The starting design was an antibody Fv modelled against a FeoA domain protein, gripping it mainly through the heavy chain (HC), with a small contribution from the light chain (LC). All structures and outcomes here were computed, and none was tested experimentally.

Target sequence: MHKEAALSSLSEGGKGSIKSISADGPMRDRLRSLGLIEGCTVECLHKGPSGGIAAYLICGAVIAIRREDADKIIAEICDESQISP

Starting design: VH: QVQLVQSGAEVKKPGSSVKVSCKASGGTFRTFFISWVRQAPGQGLEWMGGIIHALGNTNYAQKFQGRVTITADESTSTAYMELSSLRSEDTAVYYCARMLLVDTEYEYQPLFTPEIWGQGTTVTVSS VL: QSALTQPASVSASPGQSITISCTGTSSDIGRYNTVSWYQQHPGKAPKLLIFDVNKQYSGVSHRFSGSKSGNTASLTISGLQAEDEADYYCSSADSSRNYVFGTGTKVTVL

Predicted complex (target, then binder):
């Protein structure tokens, strides 16, 4: 069973795929130009000290995304143990 | 807690190569970003390069481009730095460090700073 | 490649405060809020004290504080103690060189 959750909910090492980007037009356009599109694989590699930013491996690139932006990106996650409460 | 343990001291001749190991314990090695930093006797710290292990991407300081190779082995949780064509001025203590992701003001570019350091490996190059 | 500029040495008596400057350019300190400070005792690996300009690393005394203005960052050590005698390095991300350290400052407790 796959679960949809915000990208920001992945713990370090958590994996999934991008389902949707609900951010406003300029943010969505920038993320798409970096290769972040629906169906891309994603892995949370490292979270910053406060949890306000994380580095993600998305379609072969490492991208740092602030929590407020990652909250607006929905991922499909195959293993619920990889989701923070 | 994450710890980094490096290989022992080495004495090398000019023109040879050295490969220093950095074994991680604790944490999830796949997610580590590792840098190498050296310090010549009586001198300051000098960033050499690093690796994002999950991607296999390396980045090298221009000064060392062509002479340094940084790798990592997931199965042993070990990063390596190999420096070739050694000269006497390469005599230094070589450190590995796990990088801390820092909050960036620039969208989507990851930025890092050394957080956890290995104990250092002394490499002496003498003729 | 240019290092960030620090004074070669600073000295003071126990209990006094000192400030170590770290001057860079618009490509490093002036561009990013990624200044870090490291303490290094002789024969030991560096220890992270301050990151993100002014944030204290876990377990570091509040006697250590950081700030920046323009292209210059500062580390302040208040209530100087004998154990603070060490070398101190700043560092920053850099737009062209990836990562750069300062030249280092020897702190002597008189």
């Amino acid at each position: 069973m796959h679960k949809e959750a915000a990208l920001s909910s992945l713990s370090e090492g958590g994996k999934g795929s991008i389902k949707s980007i609900s951010a406003d037009g300029p943010m969505r356009d920038r993320l798409r130009s970096l290769g972040l599109i629906e169906g891309c694989t994603v892995e949370c590699l490292h979270k910053g000290p406060s949890g306000g930013i994380a580095a993600y491996l998305i379609c072969g690139a490492v991208i740092a995304i602030r929590r407020e932006d990652a909250d607006k990106i929905i991922a499909e996650i195959c293993d619920e143990s990889q989701i923070s409460p | 807690q994450v710890q980094l343990v490096q290989s022992g001291a080495e004495v090398k001749k000019p023109g040879s190569s050295v490969k220093v190991s950095c074994k991680a314990s604790g944490g999830t090695f796949r997610t580590f970003f590792i840098s190498w930093v050296r310090q010549a006797p009586g001198q300051g710290l000098e960033w050499m390069g690093g690796i994002i292990h999950a991607l296999g991407n390396t980045n090298y300081a221009q000064k060392f481009q062509g002479r340094v190779t940084i790798t990592a082995d997931e199965s042993t949780s070990t990063a390596y730095m190999e420096l070739s064509s050694l000269r006497s001025e390469d005599t230094a203590v070589y450190y590995c460090a796990r990088m801390l992701l820092v909050d960036t003001e620039y969208e989507y570019q990851p930025l890092f700073t050394p957080e956890i350091w290995g104990q250092g490996t002394t490499v002496t190059v003498s003729s | 490649q240019s290092a960030l500029t620090q004074p070669a040495s600073v000295s003071a008596s126990p209990g006094q405060s000192i400030t170590i400057s770290c001057t860079g350019t618009s490509s490093d300190i002036g561009r990013y809020n990624t200044v870090s400070w490291y303490q290094q005792h002789p024969g030991k690996a560096p220890k992270l004290l301050i990151f993100d300009v002014n944030k204290q690393y876990s377990g570091v005394s509040h006697r250590f504080s950081g700030s920046k203005s323009g292209n210059t960052a500062s580390l302040t050590i208040s209530g100087l103690q004998a154990e603070d005698e060490a070398d101190y390095y700043c560092s920053s991300a850099d737009s062209s060189r990836n990562y750069v350290f300062g030249t280092g400052t020897k702190v002597t407790v008189l």

Numbering runs sequentially along each chain. In CDR-H3, HC L101 lay against target H46, I53, A54 and A55, while HC Y108 met target L31, L34, I63 and I65 and made a backbone hydrogen bond with A64. HC R30, D103 and E107 formed salt bridges with target E43, R66 and R30, respectively. CDR-H1 and CDR-H2 covered target L45 and V62, and HC L100 and LC F51 rested on target P49. This design was the first baseline, the best so far against which a trial was compared.

The first trial, HC L101Y with HC D103V, was computed to bind much more weakly. Tyrosine kept target H46 and A55 but lost I53 and A54, suggesting a poor fit for the ring. Valine traded the salt bridge to target R66 for nonpolar contact with I53 and A64. HC F33 and A54 also came away from target L45.

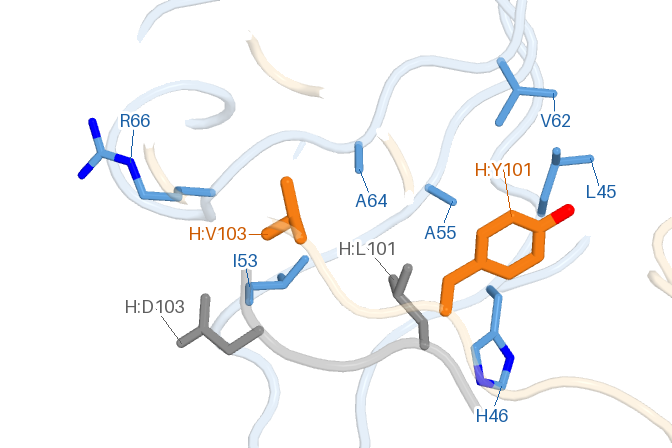
HC L101Y and D103V near target H46, I53, A55 and R66, with old side chains gray, new ones orange and target residues blue. Dashes in these pictures mark polar contacts in a single prediction; some don't hold up in repeat predictions, and the text doesn't count them.

HC R98K with HC P110G appeared highly detrimental to predicted binding. The arginine had only grazed target H46, and the proline had rested on target A64. The variant could not be placed reliably. Glycine may have loosened a loop that proline stiffened, though the two mutations were not separated.

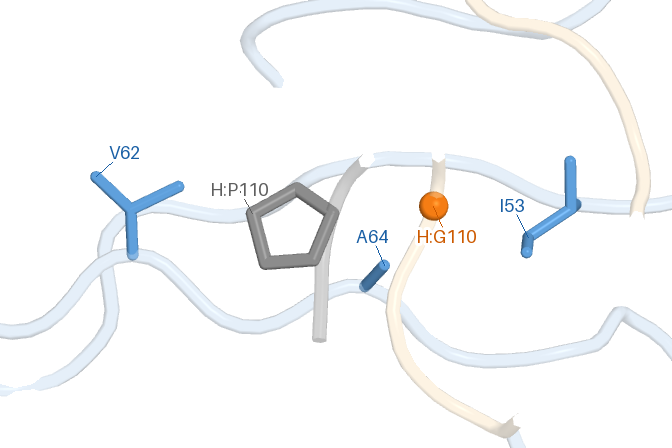
HC P110G with target I53, V62 and A64.

With HC R30Y and HC L101S, affinity was expected to fall steeply. No dependable binding arrangement emerged. Tyrosine could not reproduce the salt bridge to target E43, and serine offered little to the patch around target I53 that leucine had covered. Either loss could have mattered.

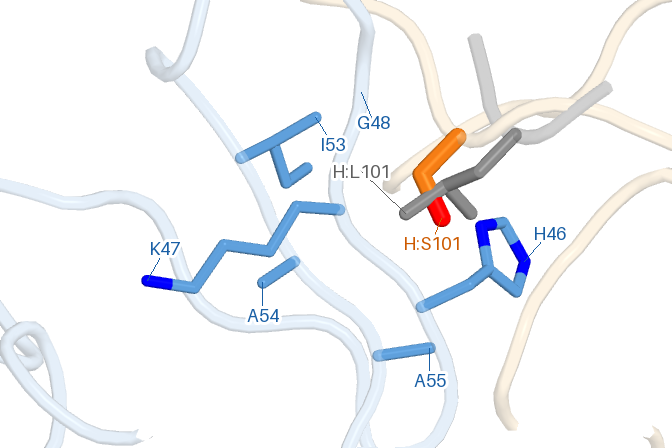
HC L101S with target H46, I53, A54 and A55.

HC R30N with HC Y108V came out far worse than the baseline in prediction. Again the placement was uncertain. Asparagine removed the charge facing target E43, and valine was probably too short to reach target L31 and L34 as the aromatic ring had.

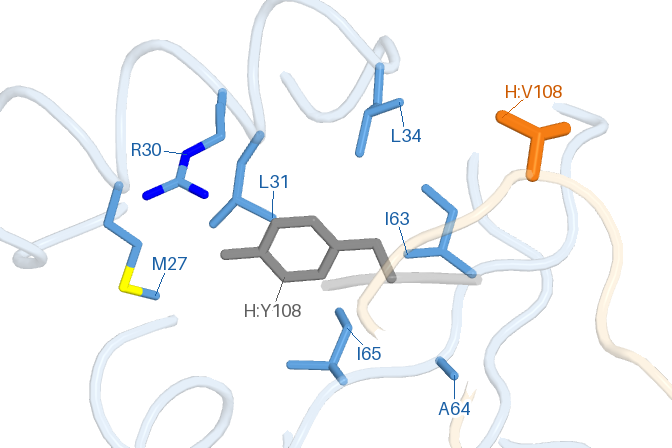
HC Y108V laid onto the earlier design's pose, with target L31, L34, I63 and I65.

Weaker binding was computed for HC A54V with HC L101N. Valine touched target L45 just as alanine had. Asparagine stayed against target H46 and hydrogen-bonded to the A55 backbone, but gave up I53 and A54. New hydrogen bonds, including one from HC R98 to target H46, apparently did not make up for the lost nonpolar cover.

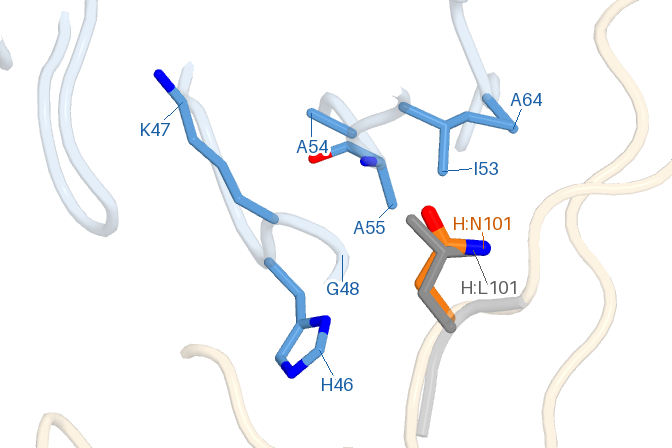
HC L101N with target H46, I53, A54 and A55.

HC L101D with HC P110L looked severely damaging to modelled binding. The complex was too uncertain for new contacts to be read. Aspartate brought a charge to a largely nonpolar site, where burial would be costly, and leucine removed the proline's backbone constraint beside target A64.

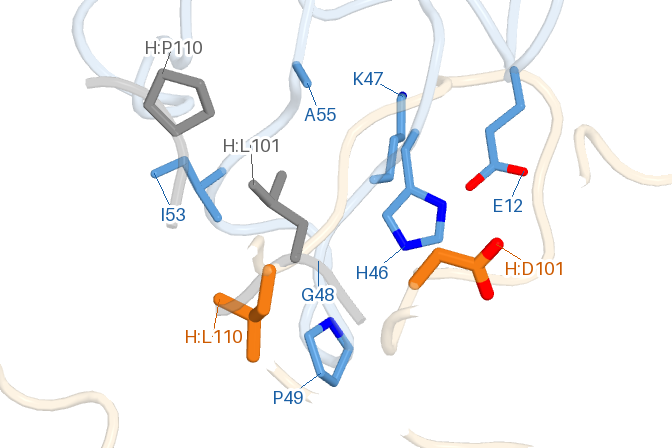
HC L101D and P110L laid onto the earlier design's pose, with target H46, P49, I53 and A55.

Carrying HC Q109E and HC P110M, the binder was predicted to lose affinity. Glutamine had brushed target A64, whereas glutamate found no lasting partner. Methionine kept target A64 and added V62, but HC Y108 lost its backbone hydrogen bond with target A64. Proline may therefore have mattered more for loop shape than for its own contact.

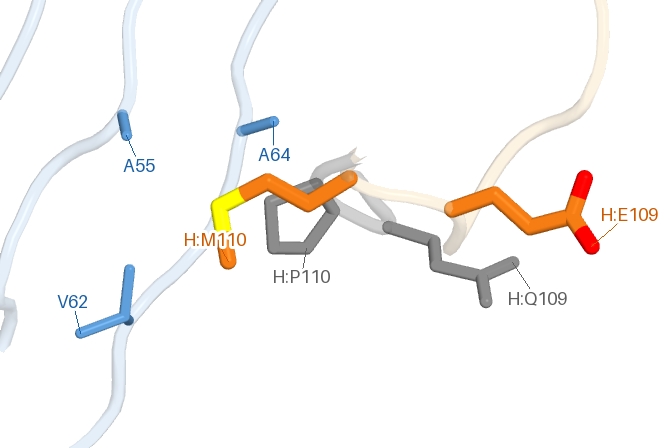
HC P110M and Q109E with target A55, V62 and A64.

HC T28I with HC N57R was predicted to bind better than the baseline. Neither original residue had a persistent contact. Isoleucine, in CDR-H1, just reached target E12 and G13, and arginine, in CDR-H2, skimmed target G60. Such faint contacts did not explain the gain.

Both mutations were carried into the new baseline. In its model, HC Y108 also touched target R30 and hydrogen-bonded to D69, HC P110 lay against target V62, and HC L55 kept only target G60.

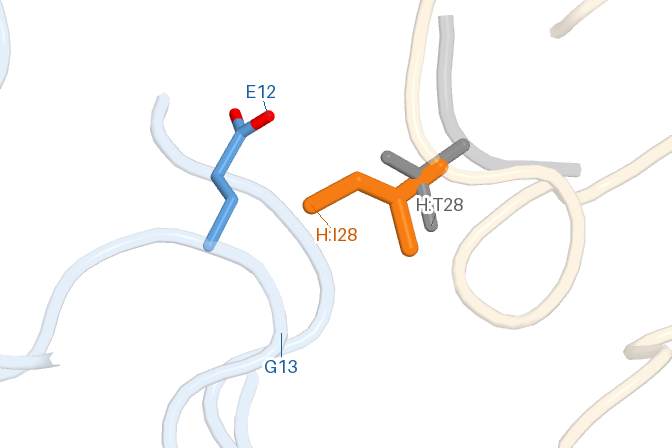
HC T28I with target E12 and G13.

For HC Y108R with LC F51K, the computation gave weaker binding. Arginine retained only target L34 from tyrosine's broad footprint and lost the backbone hydrogen bond with A64. A flexible cation probably suited this hydrophobic surface, bordered by target R30, less well than a ring. Lysine, in the LC framework, still lay against target P49. A new salt bridge from HC E105 to target R66 did not rescue the pair.

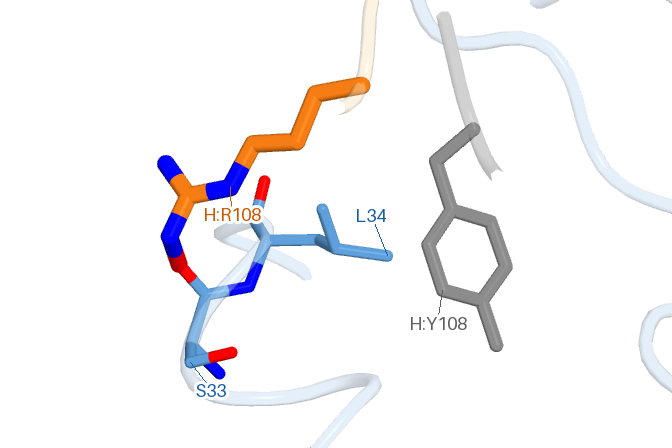
HC Y108R with target S33 and L34, the old binder laid onto the new pose.

HC F32Q with LC F51W appeared largely inconsequential for predicted binding. Glutamine dropped a marginal contact with target H46, and tryptophan rested on target P49 as phenylalanine had. Nearby, HC D103 gained a hydrogen bond to target S50 while HC T104 lost one to target R66. Both mutated positions seemed tolerant of these changes, and the baseline was kept.

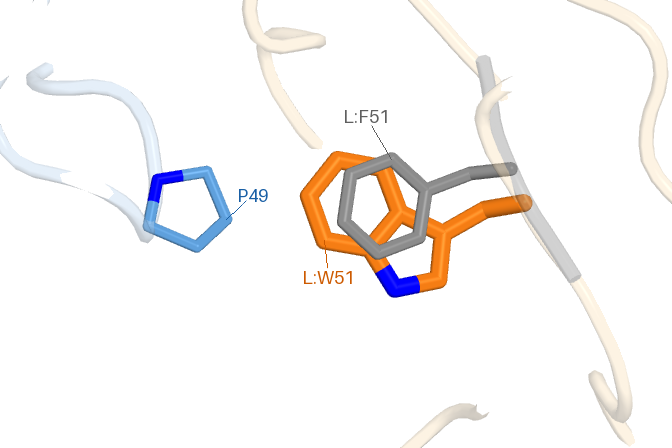
LC F51W with target P49.

Affinity was expected to drop with HC L55V and HC P110K. Valine touched target L57 and V62 instead of G60. Lysine stayed against target V62 and hydrogen-bonded to its backbone. As with methionine at this position, however, the backbone bond between HC Y108 and target A64 disappeared, again hinting that proline held the loop in register.

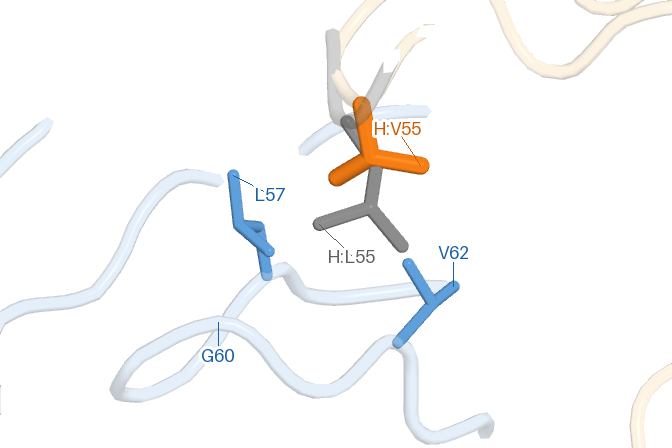
HC L55V with target L57, G60 and V62.

HC L101N with HC Y108N fell far below the baseline in predicted binding. HC N101 only skimmed the patch that leucine had covered. HC N108 touched and hydrogen-bonded to target R30 but abandoned L31, L34, I63, A64 and I65. Small amides seemed unable to stand in for these hydrophobic anchors.

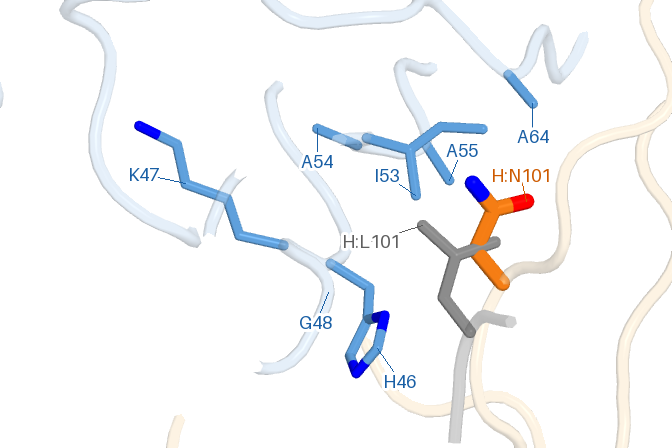
HC L101N with target H46, I53, A54 and A55.

Computed binding was weaker for HC F33P with HC L55M. Proline lost the phenylalanine's contact with target L45 and may also have distorted CDR-H1. Methionine, like valine before it, moved from target G60 to L57 and V62. These are reasonable partners for a nonpolar side chain, so the lost ring was the likelier cause, though it was not tested alone.

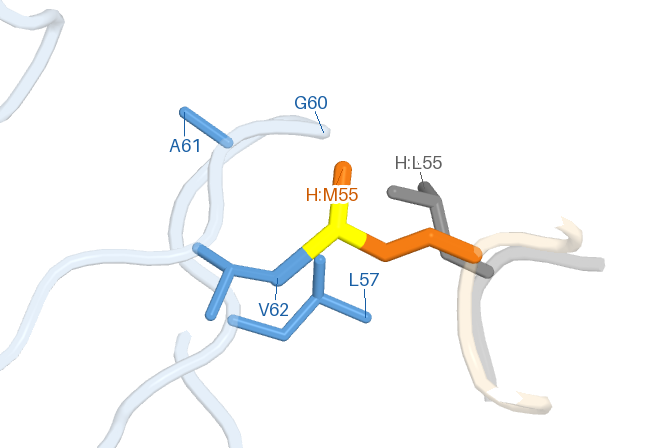
HC L55M with target L57, G60 and V62.

HC L101I with HC T104V seemed to make little difference to modelled binding. Isoleucine preserved leucine's contacts and added target K47, consistent with a site suited to aliphatic side chains of this size. Threonine had made a backbone hydrogen bond to target R66, whereas valine lay against I53, A64 and R66, perhaps an even exchange. Neither mutation was retained.

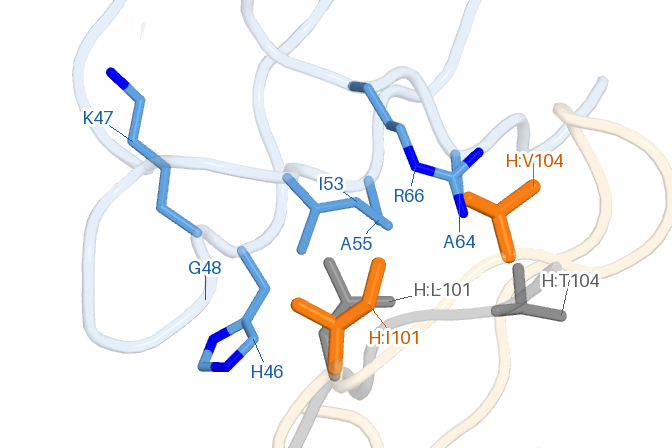
HC L101I and T104V with target H46, K47, I53, A64 and R66.

Given HC D103E and HC Y108F, affinity was predicted to rise. Aspartate had paired with target R66. The longer glutamate instead lay along target G48, P49, S50 and I53, hydrogen-bonding to S50 and to the backbone of S50 and G51. Such a glycine-rich loop can offer exposed amides to a carboxylate.

Phenylalanine kept target R30, L31, L34 and the A64 backbone bond, while giving up I63, I65 and the hydroxyl's bond to D69. The glutamate's new network was a plausible source of the gain, but neither mutation was isolated. Both entered the baseline.

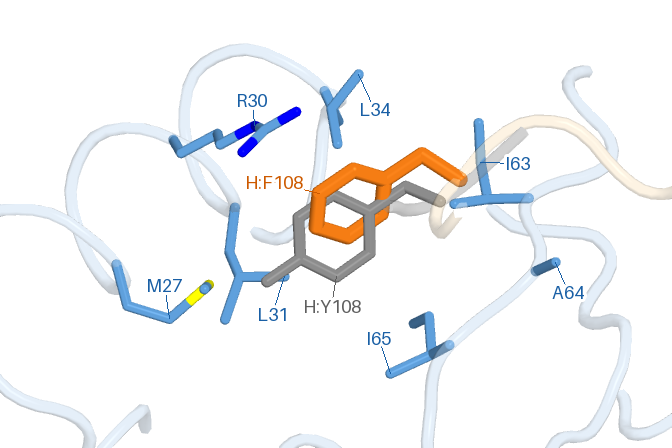
HC Y108F with target R30, L31, L34 and A64.

HC M99L with HC F108Y was modelled as worse than that baseline. Leucine, like methionine, only grazed target H46. The restored tyrosine kept phenylalanine's contacts and added target A64 and I65, yet HC E103 slipped off target G48 and P49, and HC L101 off target K47. A subtle shift of CDR-H3 could have been responsible, and either mutation might have caused it.

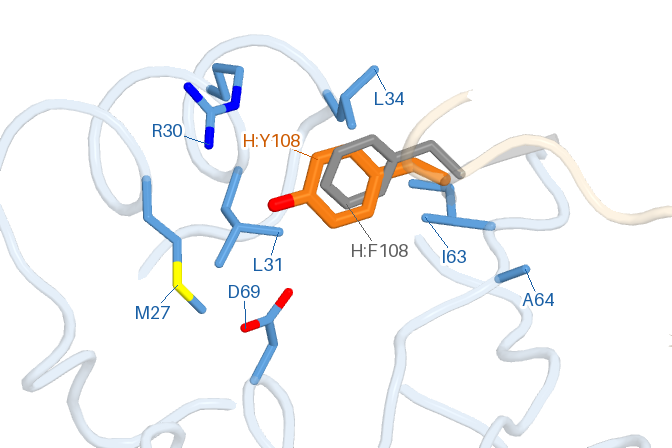
HC F108Y with target R30, L31, L34, A64 and D69.

The best design overall carried HC T28I, N57R, D103E and Y108F. It was predicted to bind far better than the starting design, with a confidently modelled interface.

Final design: VH: QVQLVQSGAEVKKPGSSVKVSCKASGGIFRTFFISWVRQAPGQGLEWMGGIIHALGRTNYAQKFQGRVTITADESTSTAYMELSSLRSEDTAVYYCARMLLVETEYEFQPLFTPEIWGQGTTVTVSS VL: QSALTQPASVSASPGQSITISCTGTSSDIGRYNTVSWYQQHPGKAPKLLIFDVNKQYSGVSHRFSGSKSGNTASLTISGLQAEDEADYYCSSADSSRNYVFGTGTKVTVL

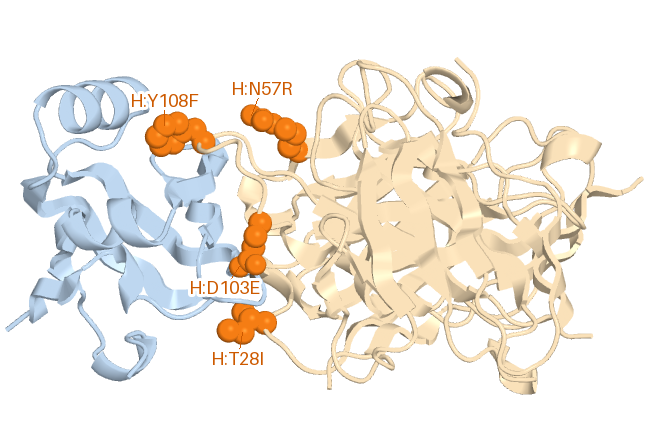
The whole final complex, with the target pale blue, the binder pale orange and side chains that differ from the start as orange spheres.

For this target, the predictions favored two hydrophobic anchors in CDR-H3. One was leucine or isoleucine at HC 101, over target H46 and I53 to A55. The other was an aromatic ring at HC 108, phenylalanine in the best design, against target R30, L31 and L34, with its backbone bonded to A64. They also favored proline at HC 110, apparently to shape that loop, and glutamate at HC 103 to engage target G48 to G51.

Around this core, the best model kept HC F33 on target L45, HC R30 paired with target E43, and HC L100 and LC F51 on target P49, where tryptophan also seemed acceptable. HC I28 and R57 were favored together, for unclear reasons.

The changes to avoid were polar or charged residues at either anchor, tyrosine at HC 101, a small side chain at HC 108, and replacement of HC P110, R30 or F33. Extra hydrogen bonds did not rescue predicted binding once an anchor was lost. Since every trial paired two mutations, each preference for a single position remained an inference.